# Substitutions in a minibinder against a fungal cupin domain

The target is a Cupin type-1 domain-containing protein from Agaricomycetes.

Target sequence: MLPSAVPTGTTEEDGVKSPQGVSTLPYTFAASKANSTKVPGGTVKVVDSRTFEVSKTIALAEVTVEVGGIRELHWHPTQPEWSYFIEGEARITVFAAQSNARTFNYQAGDIGYVPPSFGHYVENIGNTTLKFLEIFNSDKYEDISLNQWLALTPPEMVKAHLQLSDDTVNKLQKVKPIVVGPGLL

Starting binder sequence: DRSFEEIAEELAEILQEALESGDFDFEKQAALVRELSEDFVEEVSVLHVDLDDDEDGEPSVSEGEAGDEVLIVARGPDGDLLIILLRRR

Predicted structure:
Amino acid sequence: MLPSAVPTGTTEEDGVKSPQGVSTLPYTFAASKANSTKVPGGTVKVVDSRTFEVSKTIALAEVTVEVGGIRELHWHPTQPEWSYFIEGEARITVFAAQSNARTFNYQAGDIGYVPPSFGHYVENIGNTTLKFLEIFNSDKYEDISLNQWLALTPPEMVKAHLQLSDDTVNKLQKVKPIVVGPGLL
Amino acid sequence: DRSFEEIAEELAEILQEALESGDFDFEKQAALVRELSEDFVEEVSVLHVDLDDDEDGEPSVSEGEAGDEVLIVARGPDGDLLIILLRRR
């Protein structure tokens, strides 16, 4: 017998409505029809409980990164991240506490895993657009950006730790760039 | 006795067989996942999204830290994804 959590005979009136789309089932979201946020070098489309109200235990972001781009250095304080690669080729370095960083390459169909609080980036190493999902066991998509963190830190503290010029520190972005890279400059 | 990892591998094989046979149906597969995992997991999370992607392929399975979480991603013929996260007690 099918579990009772899977409705039968559903209609549009049975679906969960959101600003991003209309689902005919309580567990389906039409992400293909939702708007992406454009950033220099890529796009981000978030699906979490803020727009898909029934998604209480999974949050995700669909991310595209242009050739030569990098999904910036960031981390997630409380949840691991699974990266599901949809198309293109990617490289990730994961920074563990104290002594270890590991670098891995990925292609379509692969899943990457990052433990909670481990810093990482996702580099497009291919010659086509990279598309992948960031997936979390959480109700909301949230990350901590290295660029934003440094930009919001008093400039004197950043200079003291990294010995950077005033010009360099003043160019740090207070709004998350999401995607960075020399190929995008 | 069957481990959490053996259950996850069995689920992935079932999803793969459904995709290969053309017998894949989100409602049936979500129900089957919940039924087969109910004795072993604290939490079953299932999400279905439409990504407008023409590629299909084999299910992907990844275990989390210490083997207490498993992610399964199944890819349907019309670019639909079934995302399944299992967490053991």

All structures here are computed, and every effect on binding is a prediction drawn from them rather than a measurement.

## 1. L to D at position 47

In the starting design, the first baseline, L47 on the binder's first strand rests against target F52 and I58. With aspartate here, interaction with the target is predicted to be disfavoured, and the substitution is dropped. The variant has no reliable docked arrangement, probably because a carboxylate is costly to bury among nonpolar side chains.

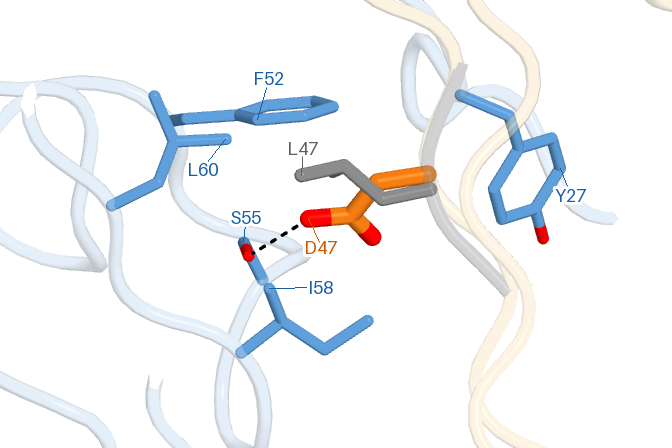
L to D at position 47, with the old side chain gray, the new one orange, and target residues including F52, I58 and L60 blue. Throughout, dashed lines are the polar contacts of just the one model drawn; the text goes by what most predictions agree on, which may be fewer bonds.

## 2. K to R at position 28

Binder K28, in the second helix, has no lasting contact with the target. Arginine leaves predicted binding essentially unchanged, so the baseline stands. It makes no steady contact either and keeps the positive charge, which may explain the indifference. Elsewhere, the backbone of binder E65 loses its hydrogen bond to target Y113.

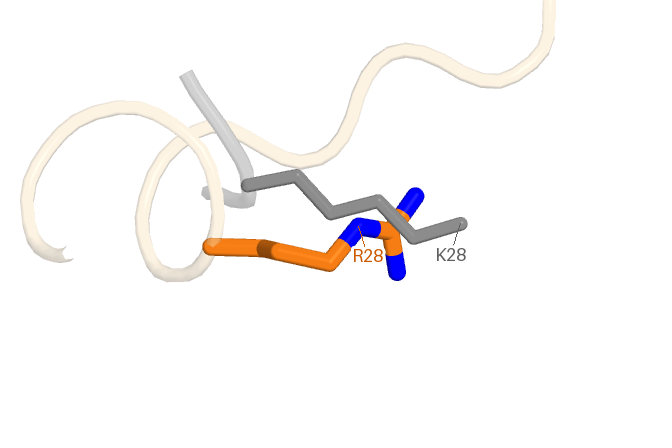
K to R at position 28, with the old binder laid onto the new pose and no target residue near enough to draw.

## 3. R to Y at position 75

R75, on the binder's third strand, hydrogen-bonds to target Y84. The change to tyrosine is expected to hurt binding and is not kept. No dependable pose emerges, though a rigid ring plausibly lacks the reach and hydrogen-bonding geometry of arginine.

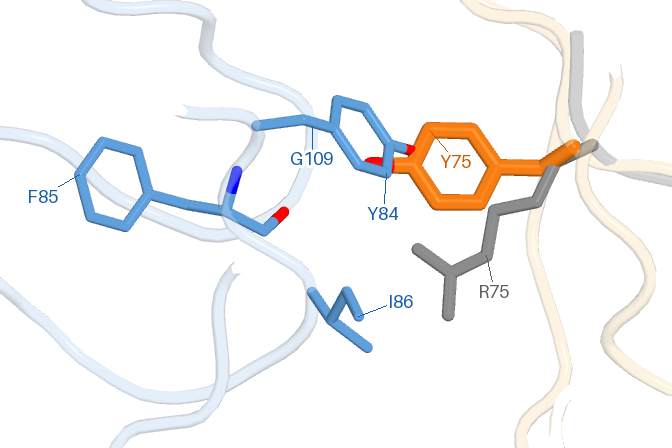
R to Y at position 75, with the variant laid onto the earlier pose near target Y84, F85, I86 and G109.

## 4. H to R at position 48

Binder H48, on the first strand, pairs backbone to backbone with target Y27 and F29, and both touches and hydrogen-bonds to T28. The predicted consequence of arginine is a gain in complex formation, and this design becomes the baseline.

R48 preserves the pairing and gives up the hydrogen bond to T28, but lies against both Y27 and T28. Its long side chain probably covers this strand better. Binder L47, D50 and L51 also gain contact with target L60, A30 and I86, respectively, while binder E27 leaves target L25.

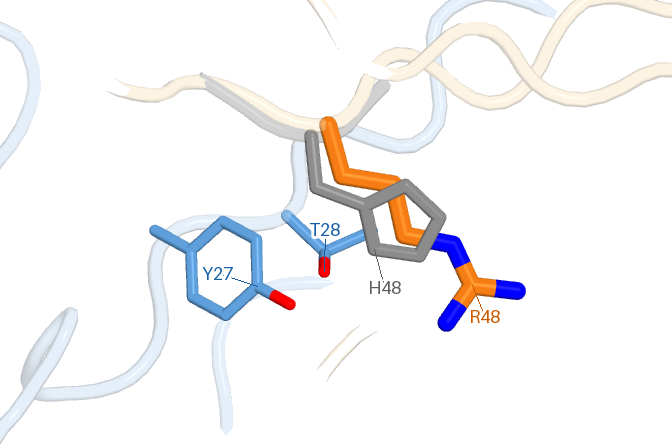
H to R at position 48, beside target Y27 and T28.

## 5. E to K at position 69

E69, on the binder's third strand, lies against target W82 and hydrogen-bonds to N137. With lysine, the binder is predicted to rank below the baseline, so glutamate stays. The variant cannot be placed with confidence. Lysine reverses the charge and cannot accept a hydrogen bond, either of which could matter.

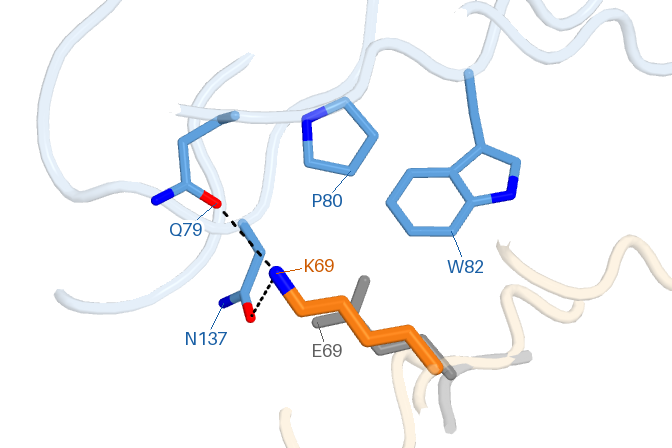
E to K at position 69, near target Q79, P80, W82 and N137.

## 6. E to K at position 27

Binder E27, in the second helix, hydrogen-bonds through its backbone to target Y27. The lysine variant is computed to bind more weakly than the baseline and is set aside. Its placement on the target is uncertain. Lysine could offer the same backbone bond, so that contact does not explain the result.

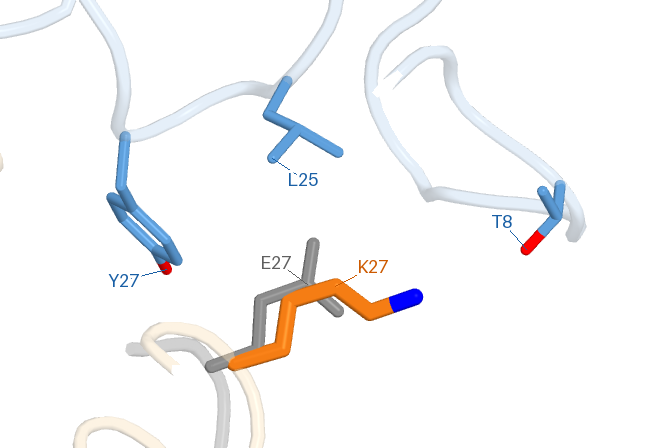
E to K at position 27, near target T8, L25 and Y27.

## 7. R to E at position 34

R34, also in the binder's second helix, makes no persistent target contact. With glutamate, the modelled interaction is favoured, and this design becomes the baseline. E34 has no steady partner in this model either, leaving the gain unexplained by contacts. A longer-range effect of charge is possible.

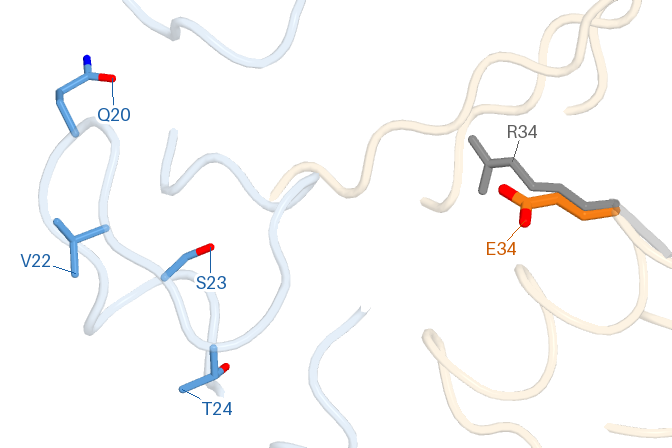
R to E at position 34, with target Q20, V22, S23 and T24.

## 8. L to A at position 47

Binder L47 sits against target F52 and I58. Alanine leaves expected binding about where it was, and leucine is retained. A47 touches target F29 and I58, while hydrogen bonds from binder D50 to target S32 (between backbones) and binder S62 to target W82 disappear. Together with the aspartate result, this suggests that nonpolar character matters more here than size.

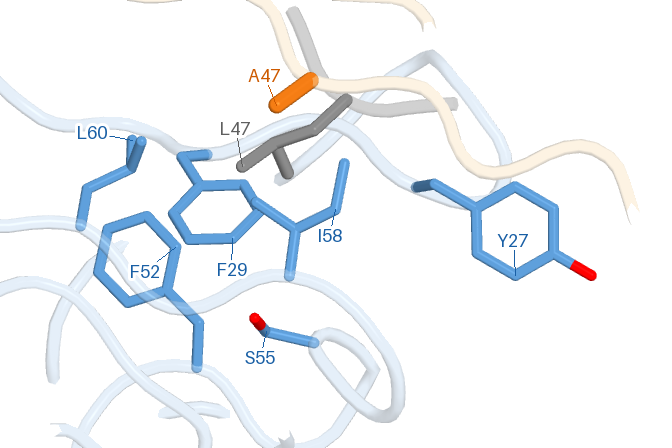
L to A at position 47, among target residues including F29, F52 and I58.

## 9. D to L at position 50

D50, on the binder's first strand, makes backbone hydrogen bonds with target F29, A31 and S32, touches A30, and also bonds to S32 through a side chain. The change to leucine is predicted to help binding greatly, giving a new baseline.

L50 keeps the pairing with F29 and A31, loses S32, and lies across T28 and A30. Covering their methyl groups with a hydrocarbon likely costs less than drawing a carboxylate out of water. Binder E43 and S45 now pack against target T57, and E43 bonds to N137. Binder S60 releases target G109 and I111, and binder S62 loses its bond to W82.

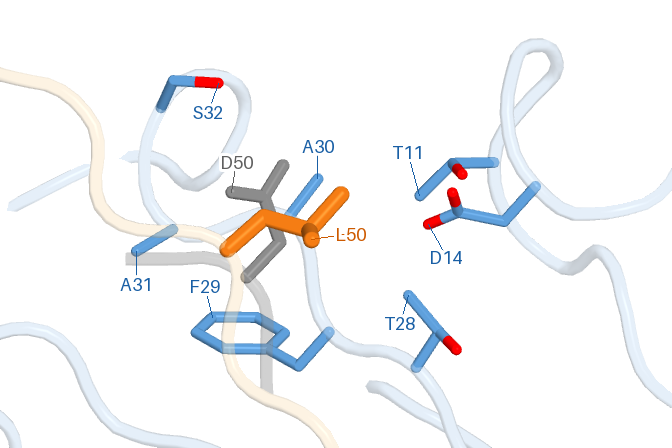
D to L at position 50, alongside target T28, F29, A30, A31 and S32.

## 10. E to Q at position 55

E55, in a binder loop, forms a salt bridge with target K131 while lying near the like-charged E87. Glutamine brings a large predicted loss in complex formation and is rejected.

Q55 holds no steady contact, and the binder shifts. Its F26 and S60 find contacts, but E43 leaves target T57 and N137, and L50 leaves A30. Since glutamine is similar in size but neutral, the salt bridge appears to outweigh any repulsion from E87.

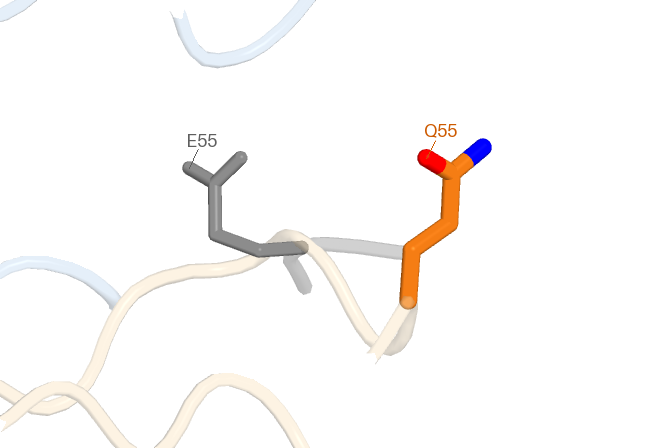
E to Q at position 55, with the old binder laid onto the new pose and no target residue within drawing range.

## 11. S to A at position 45

Binder S45, on the first strand, hydrogen-bonds to target T57 and touches T57 and I58. With alanine, the binder is predicted to rank alongside the baseline, which is kept. A45 retains the packing without the hydrogen bond, so the hydroxyl seems to contribute little.

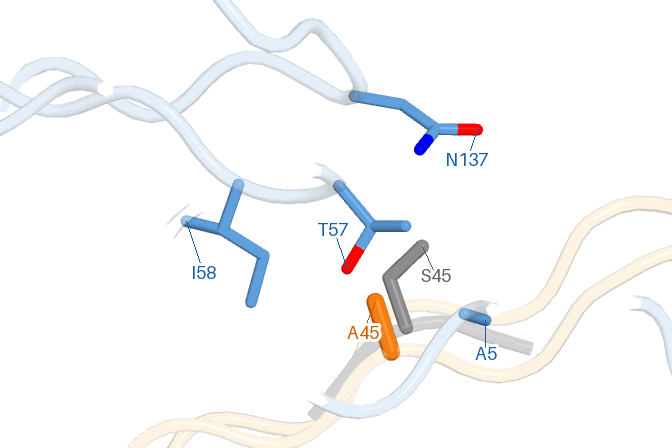
S to A at position 45, near target T57, I58 and N137.

## 12. L to E at position 81

L81, on the binder's fourth strand, nestles against target Y84 and I86. The glutamate variant is expected to bind far more weakly than the baseline and is discarded. E81 only grazes those residues, binder E43 and S45 lose their packing on target T57, and E43 loses its bond to N137. A charged group is probably a poor cover for this hydrophobic patch.

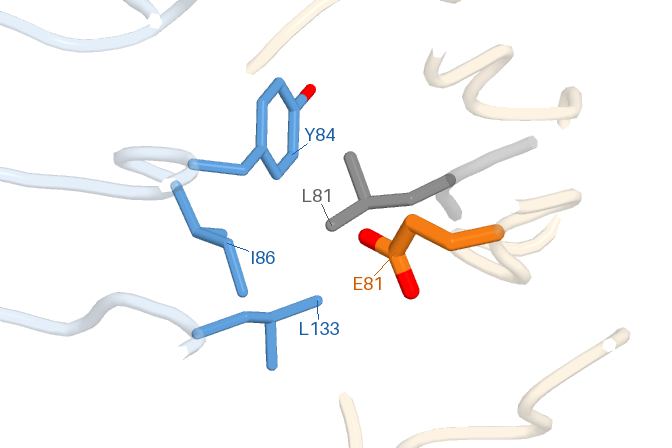
L to E at position 81, facing target Y84, I86 and L133.

## 13. A to E at position 66

A66, on the binder's second strand, fits against target W82 and Y113. With glutamate, interaction is predicted to be strongly disfavoured, so alanine remains. E66 finds no stable partner and the pose moves: binder S60 gains contacts, while E43 and S45 lose their packing on target T57. Bulk, charge or both may be unwelcome beside these aromatic rings.

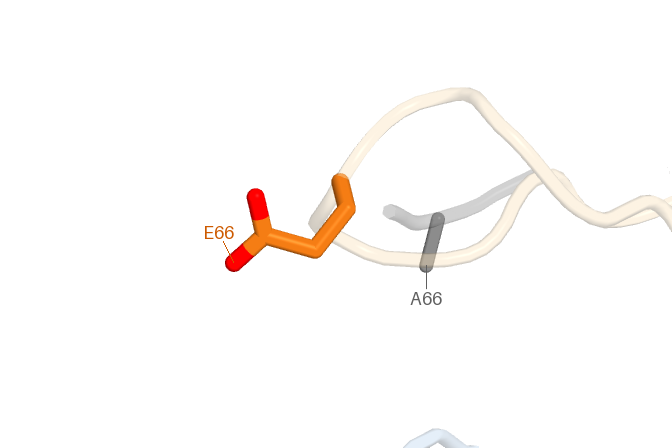
A to E at position 66, with the old binder laid onto the new pose and no target residue close enough to show.

## 14. L to A at position 47

In the present baseline, binder L47 contacts target I58 and L60. Alanine again leaves computed binding roughly unchanged and is not adopted. The pose shifts and A47 meets target Y27, suggesting that a small nonpolar residue can find alternative packing here.

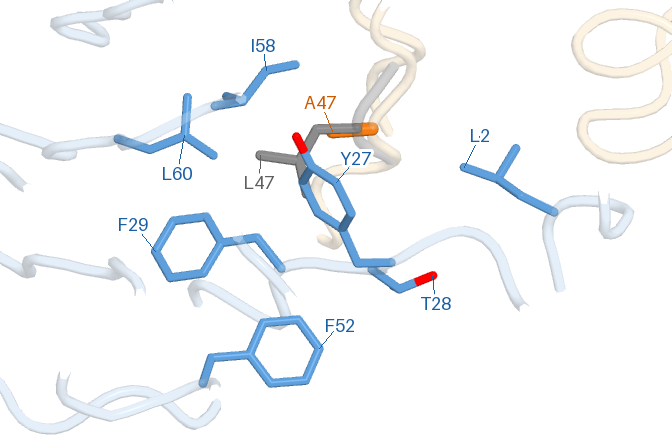
L to A at position 47, among target residues including Y27, I58 and L60.

## 15. V to I at position 46

Binder V46, on the first strand, only brushes target P26, Y27 and I58. The change to isoleucine is predicted to be about neutral, and valine stays. I46 just skims Y27 and I58, so the extra carbon apparently adds little packing.

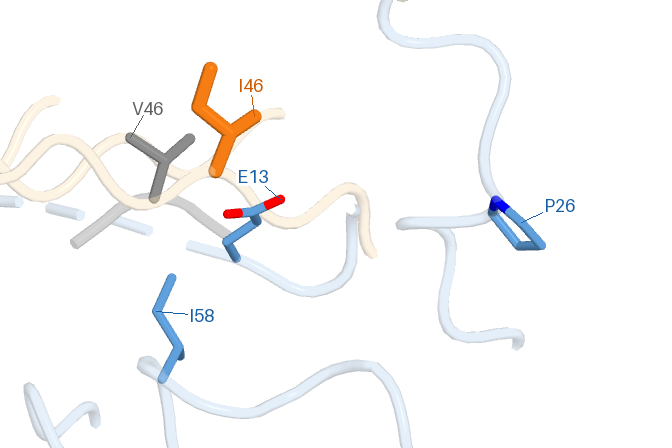
V to I at position 46, near target E13, P26 and I58.

## The resulting design

The best design is that of section 9, combining H to R at position 48, R to E at position 34 and D to L at position 50. It is predicted to bind far better than the start, with a confidently modelled interface.

Final binder sequence: DRSFEEIAEELAEILQEALESGDFDFEKQAALVEELSEDFVEEVSVLRVLLDDDEDGEPSVSEGEAGDEVLIVARGPDGDLLIILLRRR

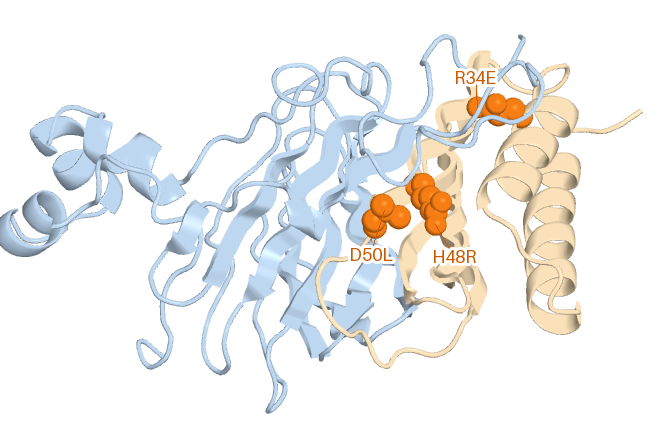
The whole final complex, with the target pale blue, the binder pale orange and side chains that differ from the start as orange spheres.

## What the target asks of a binder

The predictions favor a binder strand paired with the backbone of target Y27, F29 and A31, carrying arginine at 48 and leucine at 50 to cover Y27, T28 and A30. They also favor nonpolar residues on the target's hydrophobic face: leucine or alanine at binder position 47, alanine at 66 against W82 and Y113, and leucine at 81 against Y84 and I86. Binder L71, V73, I83 and L85 extend this packing, though they are untested.

Among charged binder residues, the models prefer E55 opposite target K131, E69 beside W82, R75 near Y84 and I86, and glutamate at 27 and 34 for less evident reasons. Positions 28, 45 and 46 tolerate conservative substitutions. The predictions argue against acidic side chains at 47, 50, 66 and 81, lysine at 27 and 69, tyrosine at 75, and removing the charge at 55.